Substitutions in a minibinder against a bacterial aldolase

Our target was a bacterial 2-dehydro-3-deoxy-phosphogluconate aldolase, with this sequence: MSTVTEKISTLGVVPVVVLEDAKDAAPLAKALVEGGLPCAEVTFRTDAAEESIKIMTSEYPDMFVGAGTVLTIEQVDRAVAAGAKFIVSPGFDPEIVDYCLSKEIPVFPGCITPSEVAQAVKRGLKVVKFFPAEQFGGVATIKAMAAPYVGLKFMPTGGVSAKNLESYLSCDKIVACGGSWMVKGDLVKAGKFDEIKAMTEEAVKLVAEIRNK

We started from this 92-residue minibinder: DEALAAFIRFLRENNEDGELDDEFFEWVEYRAQKYPKYFEAFLKFFGLEDLAASGEPPPPPSPYSANEYARALVQFFVAAEDGDDAVLELAS

Folding the sequences together gives this model.
């Protein structure tokens, strides 16, 4: 396992963040770090993503920040220059994956089909994002898909919350889960960073409880 | 297009438990643009052709929940990614 994968596995949950305005990056990062989860996947859905990553990584140099919804090589380069430690794409795109590998940039392509998983395995990837997890059968589908790929691990995202986190993290094929329940856009827009921090603390406690069993 | 936008609006408005987030809607847009015939087949199979003509979501009460439509659409896009044309016949 790479150092990036080991850090993700230790954290257990990766907050998936959509920021409309980069002004919210610092207070959001503060809430996550103080809540005990110094990690975020900041999606390139909005024009605020690059600046938000830069703010988070400069104010919290030890925070583990990655970029999500990366669709082009130019976005990979912008994200890395801003301080992103990993790249997530919405599907398996060989151009993005091969570029990241050539630059030794950690990449977690979104895979939903055996064909996409096979392409990732052929390239030596040990972890793939499984998205959309709940909409495609959740833990049961992951177990079935993992069976032919002994060394492969999954990071499910999509419909994961505190209610089902244990069922996912109890599976030995799952290194961590992506989720947005503690960082929903309405909480951010309303400035409810104390609530975000409290939900983050609850998520960290839940991961610890699951992992100590 | 207008049908895709109308369908996304329907999912957002009927996302009762918040299971379908912005990342899911972005994924749907990504796959529908890549596989427009499969999205059209999905609309036809579920009797949603009026979305393509009017841009209006299905009227309540819908026969399926937003989560049920979402899960079915994922199956159509999985078939598309695998090159499985069977779902196109279902819509014919």
């Amino acid at each position: 396992m790479s150092t990036v994968t080991e850090k993700i596995s230790t954290l257990g949950v990766v907050p998936v963040v959509v920021l409309e305005d980069a002004k919210d990056a610092a207070p959001l990062a503060k809430a996550l770090v103080e809540g005990g989860l110094p990690c975020a996947e900041v999606t390139f859905r909005t024009d605020a993503a690059e600046e938000s990553i830069k703010i988070m990584t400069s104010e919290y140099p030890d925070m583990f920040v990655g970029a999500g919804t990366v669709l082009t090589i130019e976005q990979v380069d912008r994200a890395v220059a801003a301080g992103a430690k990993f790249i997530v794409s919405p599907g398996f795109d060989p151009e993005i994956v091969d570029y990241c590998l050539s630059k030794e940039i950690p990449v977690f392509p979104g895979c939903i089909t055996p064909s996409e998983v096979a392409q990732a395995v052929k390239r030596g990837l040990k972890v793939v994002k499984f998205f959309p997890a709940e909409q495609f059968g959740g833990v049961a589908t992951i177990k079935a898909m993992a069976a032919p790929y002994v060394g492969l691990k999954f990071m499910p995202t999509g419909g994961v919350s505190a209610k089902n986190l244990e069922s996912y993290l109890s599976c030995d094929k799952i290194v961590a889960c992506g989720g947005s329940w503690m960082v929903k856009g309405d909480l951010v827009k309303a400035g409810k960073f104390d609530e975000i921090k409290a939900m983050t603390e609850e998520a960290v406690k839940l991961v610890a409880e699951i992992r100590n069993k | 297009d207008e049908a895709l936008a109308a369908f996304i609006r329907f999912l957002r408005e009927n996302n009762e438990d918040g299971e379908l987030d912005d990342e899911f809607f972005e994924w749907v847009e990504y796959r529908a643009q890549k596989y427009p015939k499969y999205f059209e087949a999905f609309l036809k199979f579920f009797g949603l052709e009026d979305l393509a003509a009017s841009g209006e979501p299905p009227p309540p009460p819908s026969p399926y929940s937003a989560n049920e439509y979402a899960r079915a659409l994922v199956q159509f896009f999985v078939a598309a990614e695998d090159g499985d044309d069977a779902v196109l016949e279902l819509a014919s």

The site was built mostly from loops of the target. It offered nonpolar surface at Ile112, Phe131, Pro132 and Phe136, charges at Arg45 and Glu116, and polar groups at Thr69, Thr113, Gln135 and Ser180. All the structures and outcomes that follow were computed, so take them as plausible predictions that no experiment has checked. Each mutant was compared with its parent, the best design up to that point. The first parent, our starting design, had no reliable placement on the target.

1. With E23D+R71L+V74I, the binder's predicted hold on the target loosened. These substitutions shortened an acid in helix 2 and made helix 4 more hydrophobic. Neither design had a dependable pose, so contacts could not explain the decline.

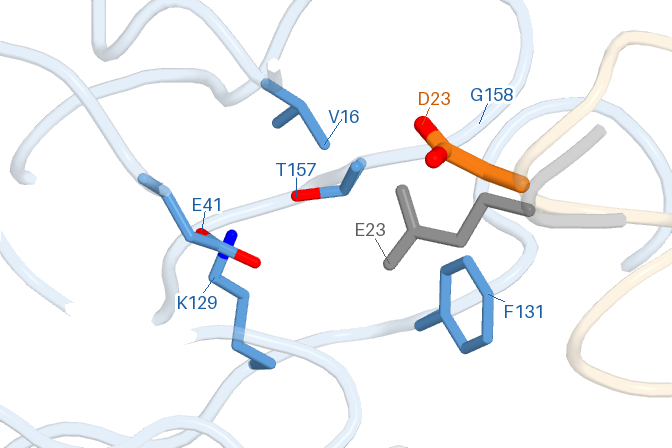
E23D is shown with the old side chain in gray, the new in orange, and target residues including Val16, Glu41 and Lys129 in blue. Here and below, any dashes link polar atoms that lie close in one sampled model; only those that persist from model to model count as bonds in the text.

2. When F24W+R31L+R71A was introduced, predicted binding declined. The binder gained a larger ring in helix 2 and gave up two positive charges, while its position on the target stayed uncertain.

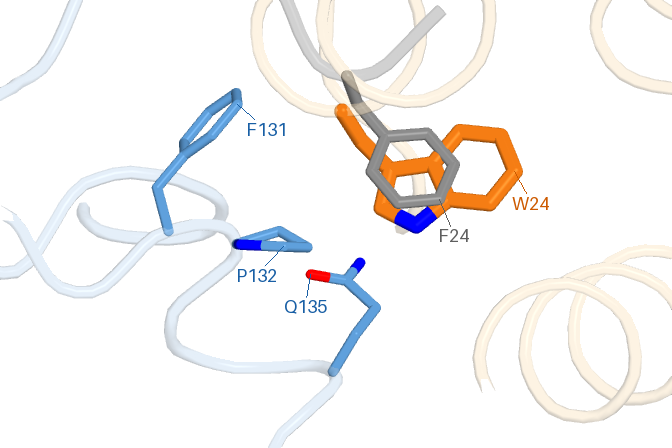
F24W is shown beside target Phe131, Pro132 and Gln135.

3. The modelled interaction of the W27F+R71K+V78A mutant lost strength against the parent. All three side chains, spread over helices 2 and 4, became smaller. With no settled pose and three changes at once, we could not single out a cause.

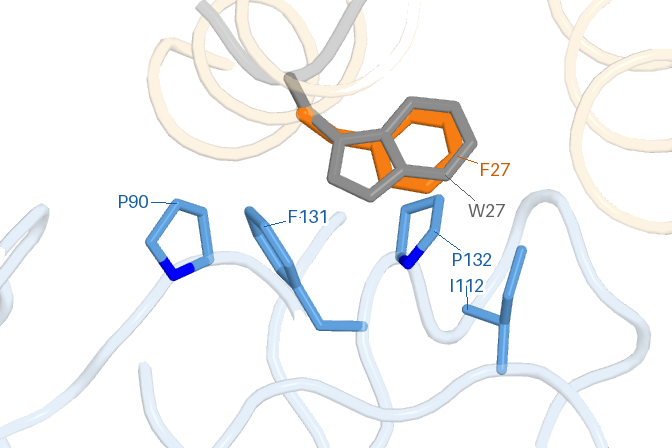
W27F is shown with target Pro90, Ile112, Phe131 and Pro132.

4. The set E26D+R71L+Q75T underperformed the parent in predicted binding. It shortened an acid in helix 2, and in helix 4 it removed a charge and introduced a branched threonine. Threonine generally suits helices less well than glutamine, though that was only one possible cost in a complex that remained poorly defined.

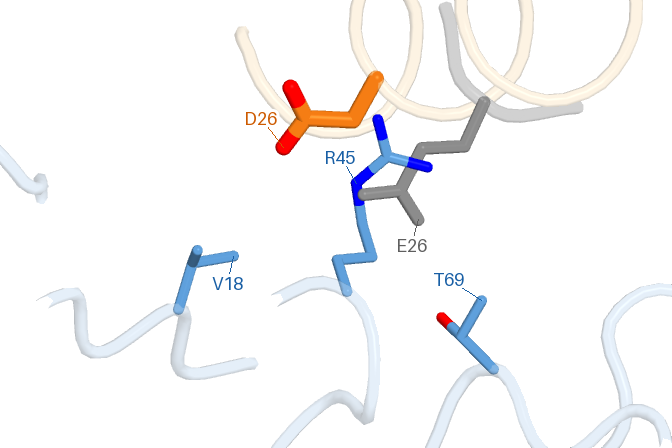
E26D is shown near target Val18, Arg45 and Thr69.

5. With E23L+W27D+V78D, the binder was predicted to hold the target less firmly. An acid in helix 2 became hydrophobic, and hydrophobic residues in helices 2 and 4 became acids. This may have put charge where nonpolar surface was needed, but no trustworthy pose emerged to show it.

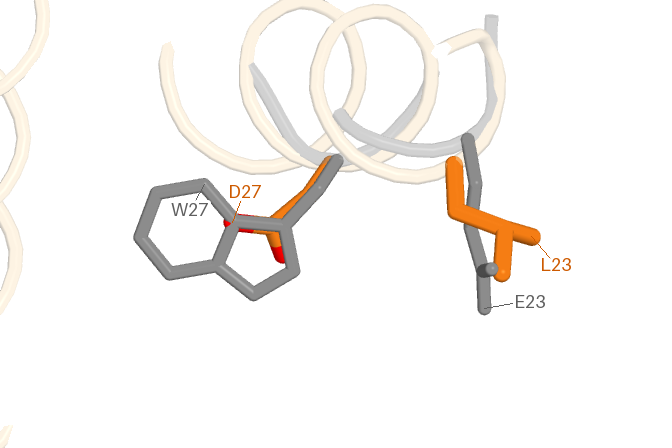
E23L and W27D are shown with the old binder superimposed on the new pose.

6. E26K came next, and its computed effect on binding was unfavorable. This lone substitution reversed a charge in helix 2. The binder still lacked a clear placement, but the comparison did isolate a preference for glutamate over lysine.

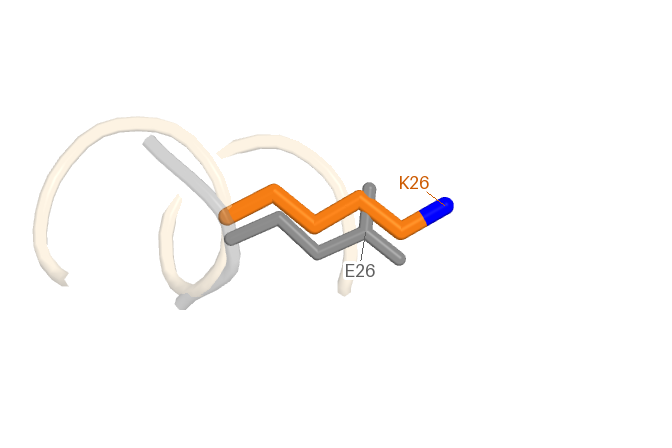
E26K is shown with the old binder overlaid on the new pose.

7. With F24Y+E26D+R71W, the modelled grip on the target weakened. Helix 2 gained a hydroxyl and a shorter acid, while helix 4 traded a charge for a bulky ring. There were no reliable contacts to interpret.

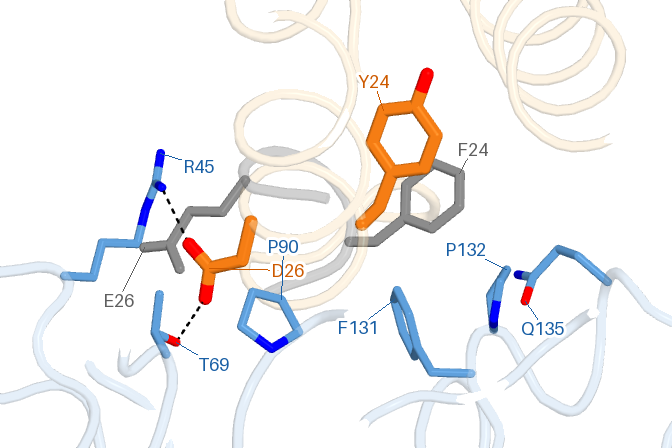
E26D and F24Y are shown among target residues including Arg45, Thr69, Pro132 and Gln135.

8. When E26R went into the parent, expected binding fell, again without a settled pose. Both lysine and arginine had now fared worse than binder Glu26, suggesting that positive charge was unwelcome there. The starting design remained the parent.

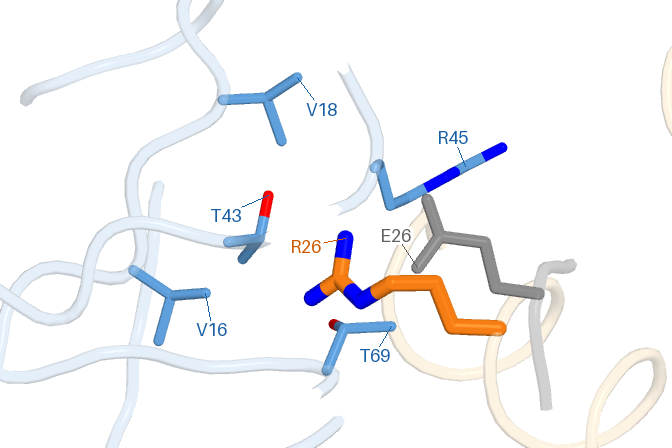
E26R is shown with target Val16, Val18, Thr43, Arg45 and Thr69.

9. The predicted interaction of the D82E mutant gained strength over the parent. The binder now took up a well-defined position, with its Glu82, in helix 4, resting against target Thr113. The charge was unchanged, so the benefit plausibly came from the reach of an extra methylene, or from glutamate's greater liking for helices. D82E was carried forward.

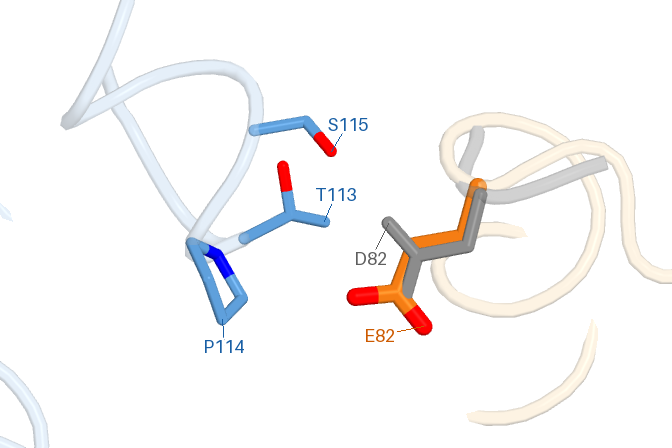
D82E is shown beside target Thr113, Pro114 and Ser115.

10. The set R31Y+P61V+N67Q fell short of this new parent in computed binding. Binder Arg31, in helix 2, had formed a salt bridge with target Glu116, whereas binder Pro61, in a loop, and Asn67, in helix 4, had made no consistent contact. The mutant lost its defined pose. Neutral tyrosine could not replace that charge pair, a likely cause, although removing the proline might also have unsettled the binder.

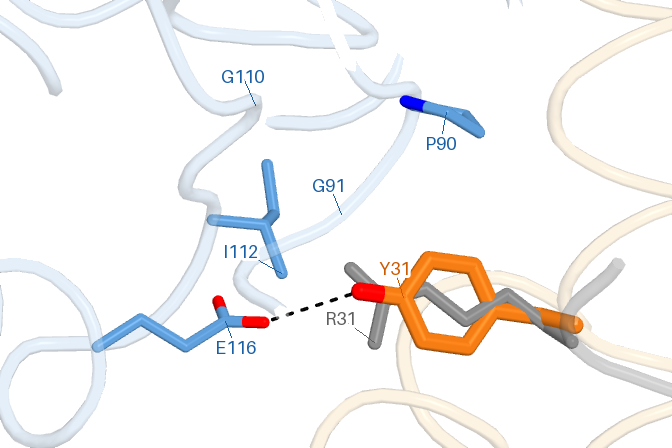
R31Y is shown with target residues including Pro90, Ile112 and Glu116.

11. With G18D+E19Q+R31I, the binder held the target less firmly in the prediction, and its placement became uncertain. In the parent, loop residue Gly18 had grazed target Lys184, and its neighbor Glu19 had hydrogen-bonded to target Gln135. A second setback on replacing binder Arg31 pointed toward its salt bridge, but the loop substitutions could have shared the blame.

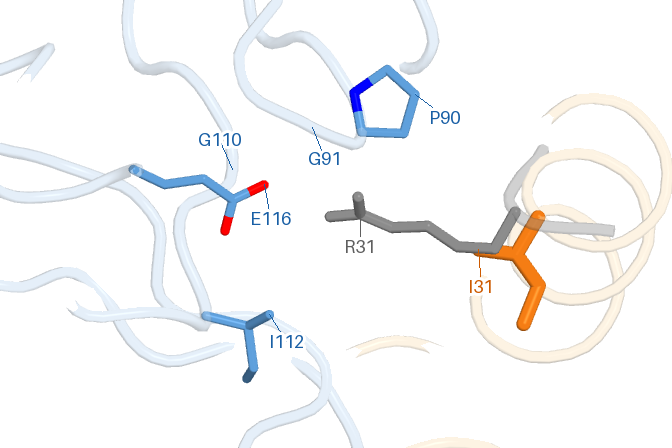
R31I is shown near target residues including Gly91, Ile112 and Glu116.

12. For E29D+V74W+Q75L, the predicted effect on binding was strongly unfavorable. Binder Glu29, in helix 2, had made a salt bridge with target Arg45. In helix 4, Val74 had nestled against target Pro132 and Phe136, and Gln75 against that same phenylalanine. The mutant could no longer be placed reliably. Perhaps aspartate was too short for the bridge, or tryptophan too large for the space that valine had filled.

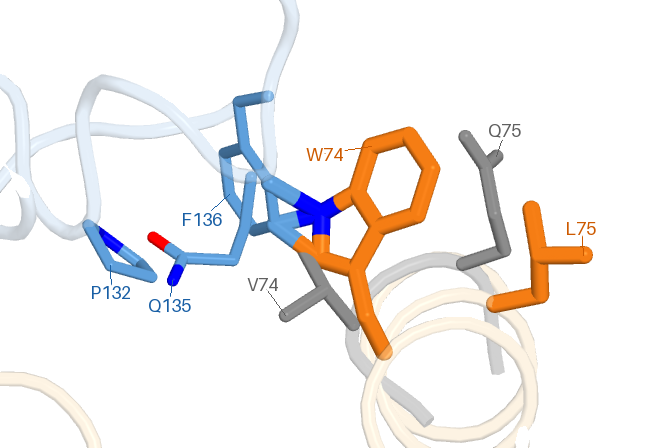
V74W and Q75L are shown with target Pro132, Gln135 and Phe136.

13. With E13Y+F24Y+W27F, the predicted hold tightened, and all three substitutions were kept. Position 13, in helix 1, made no lasting target contact before or after. In helix 2, Tyr24 lay against target Pro132 and Gln135, as phenylalanine had. Binder Phe27 preserved tryptophan's contacts with target Phe131 and Pro132 and added Ile112, so the smaller ring may have fitted this hydrophobic patch better. Nearby, binder Asp21 exchanged a hydrogen bond to target Ser180 for one to the Gly159 backbone and contact with Gly158. The backbone of binder Asp22 gained a hydrogen bond to target Arg45, and binder Glu23 lost both a salt bridge to target Lys129 and a close approach to the like-charged Glu41. F24Y and W27F had each appeared in a losing set earlier, with different companions and a different parent, and neither was tested alone.

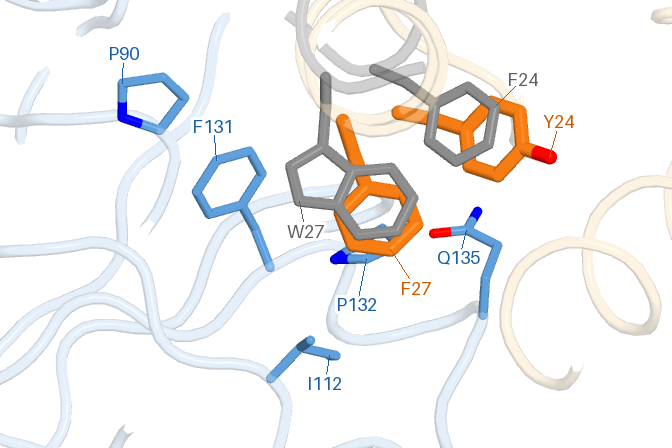
W27F and F24Y are shown with target Pro90, Ile112, Phe131, Pro132 and Gln135.

14. When R71K was introduced, predicted binding held roughly steady. Lysine leaned on target Gln135 from helix 4 just as arginine had, suggesting that either long, basic side chain could serve. The hydrogen bond from binder Glu19 to that glutamine disappeared at little apparent cost. The parent kept Arg71.

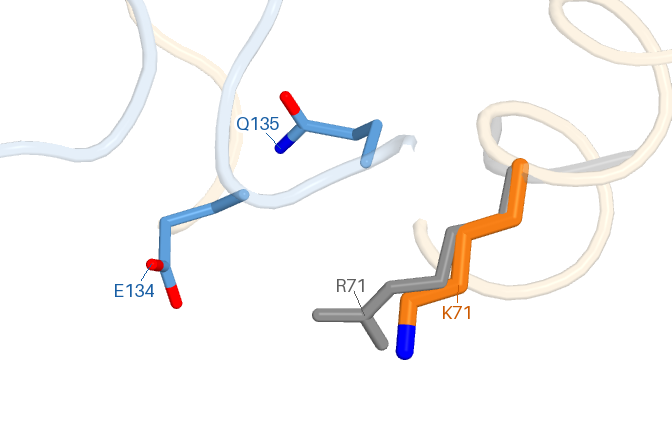
R71K is shown beside target Glu134 and Gln135.

15. The modelled interaction of the A5R+Q75R+A86S mutant gained strength over the parent, and the set was kept. Positions 5 and 86, in helices 1 and 5, had no persistent target contact in either design. Binder Arg75 only brushed target Phe136, where glutamine had packed more fully. The contacts therefore left this gain unexplained.

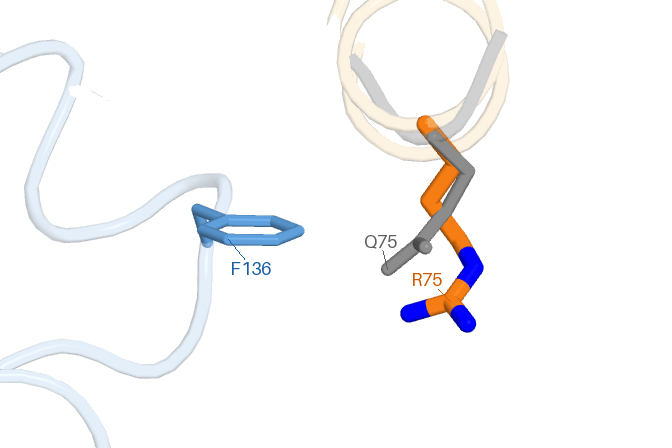
Q75R is shown with target Phe136.

The best design overall was mutant 15, carrying A5R+E13Y+F24Y+W27F+Q75R+D82E+A86S. It had a confidently modelled interface and was predicted to bind far better than the start. Its sequence was: DEALRAFIRFLRYNNEDGELDDEYFEFVEYRAQKYPKYFEAFLKFFGLEDLAASGEPPPPPSPYSANEYARALVRFFVAAEEGDDSVLELAS

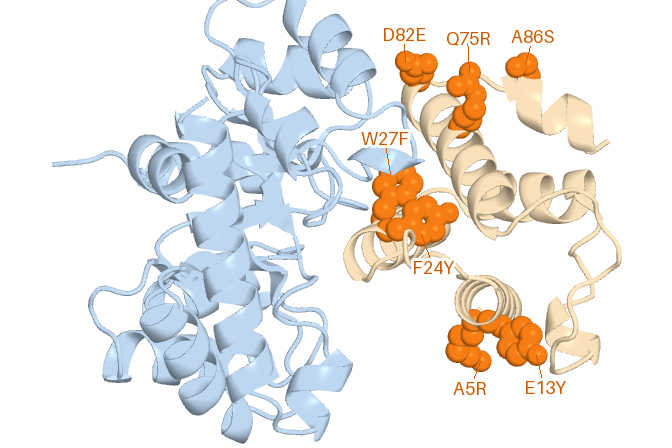
The whole final complex is shown with the target in pale blue, the binder in pale orange, and side chains that differ from the start as orange spheres.

So what did this target want? The predictions favored a hydrophobic center supplied by binder helices 2 and 4. Aromatic Tyr24 and Phe27, with compact Val74 and Val78, covered the target patch of Ile112, Phe131, Pro132 and Phe136. Binder Tyr30 extended the packing to target Leu71, Pro90 and Gly91, although it was never varied.

Around that center, the predictions favored long, charged side chains on the binder: Glu29 paired with target Arg45, Arg31 paired with target Glu116, Glu26 hydrogen-bonded to target Thr69 beside Arg45, and Glu82 lay against target Thr113. Of all the gains, only that last glutamate's was isolated. Binder residues 19 to 23 added hydrogen bonds to target Gln135, Gly159, Arg45 and Ser180, while binder position 71 accepted arginine or lysine.

The predictions argued most directly against a positive charge at binder position 26 and the shorter aspartate at 82. More tentatively, because the substitutions came in groups, they argued against removing Arg31, shortening Glu26 or Glu29, putting acids at 27 and 78, or crowding position 74 with a bulky ring.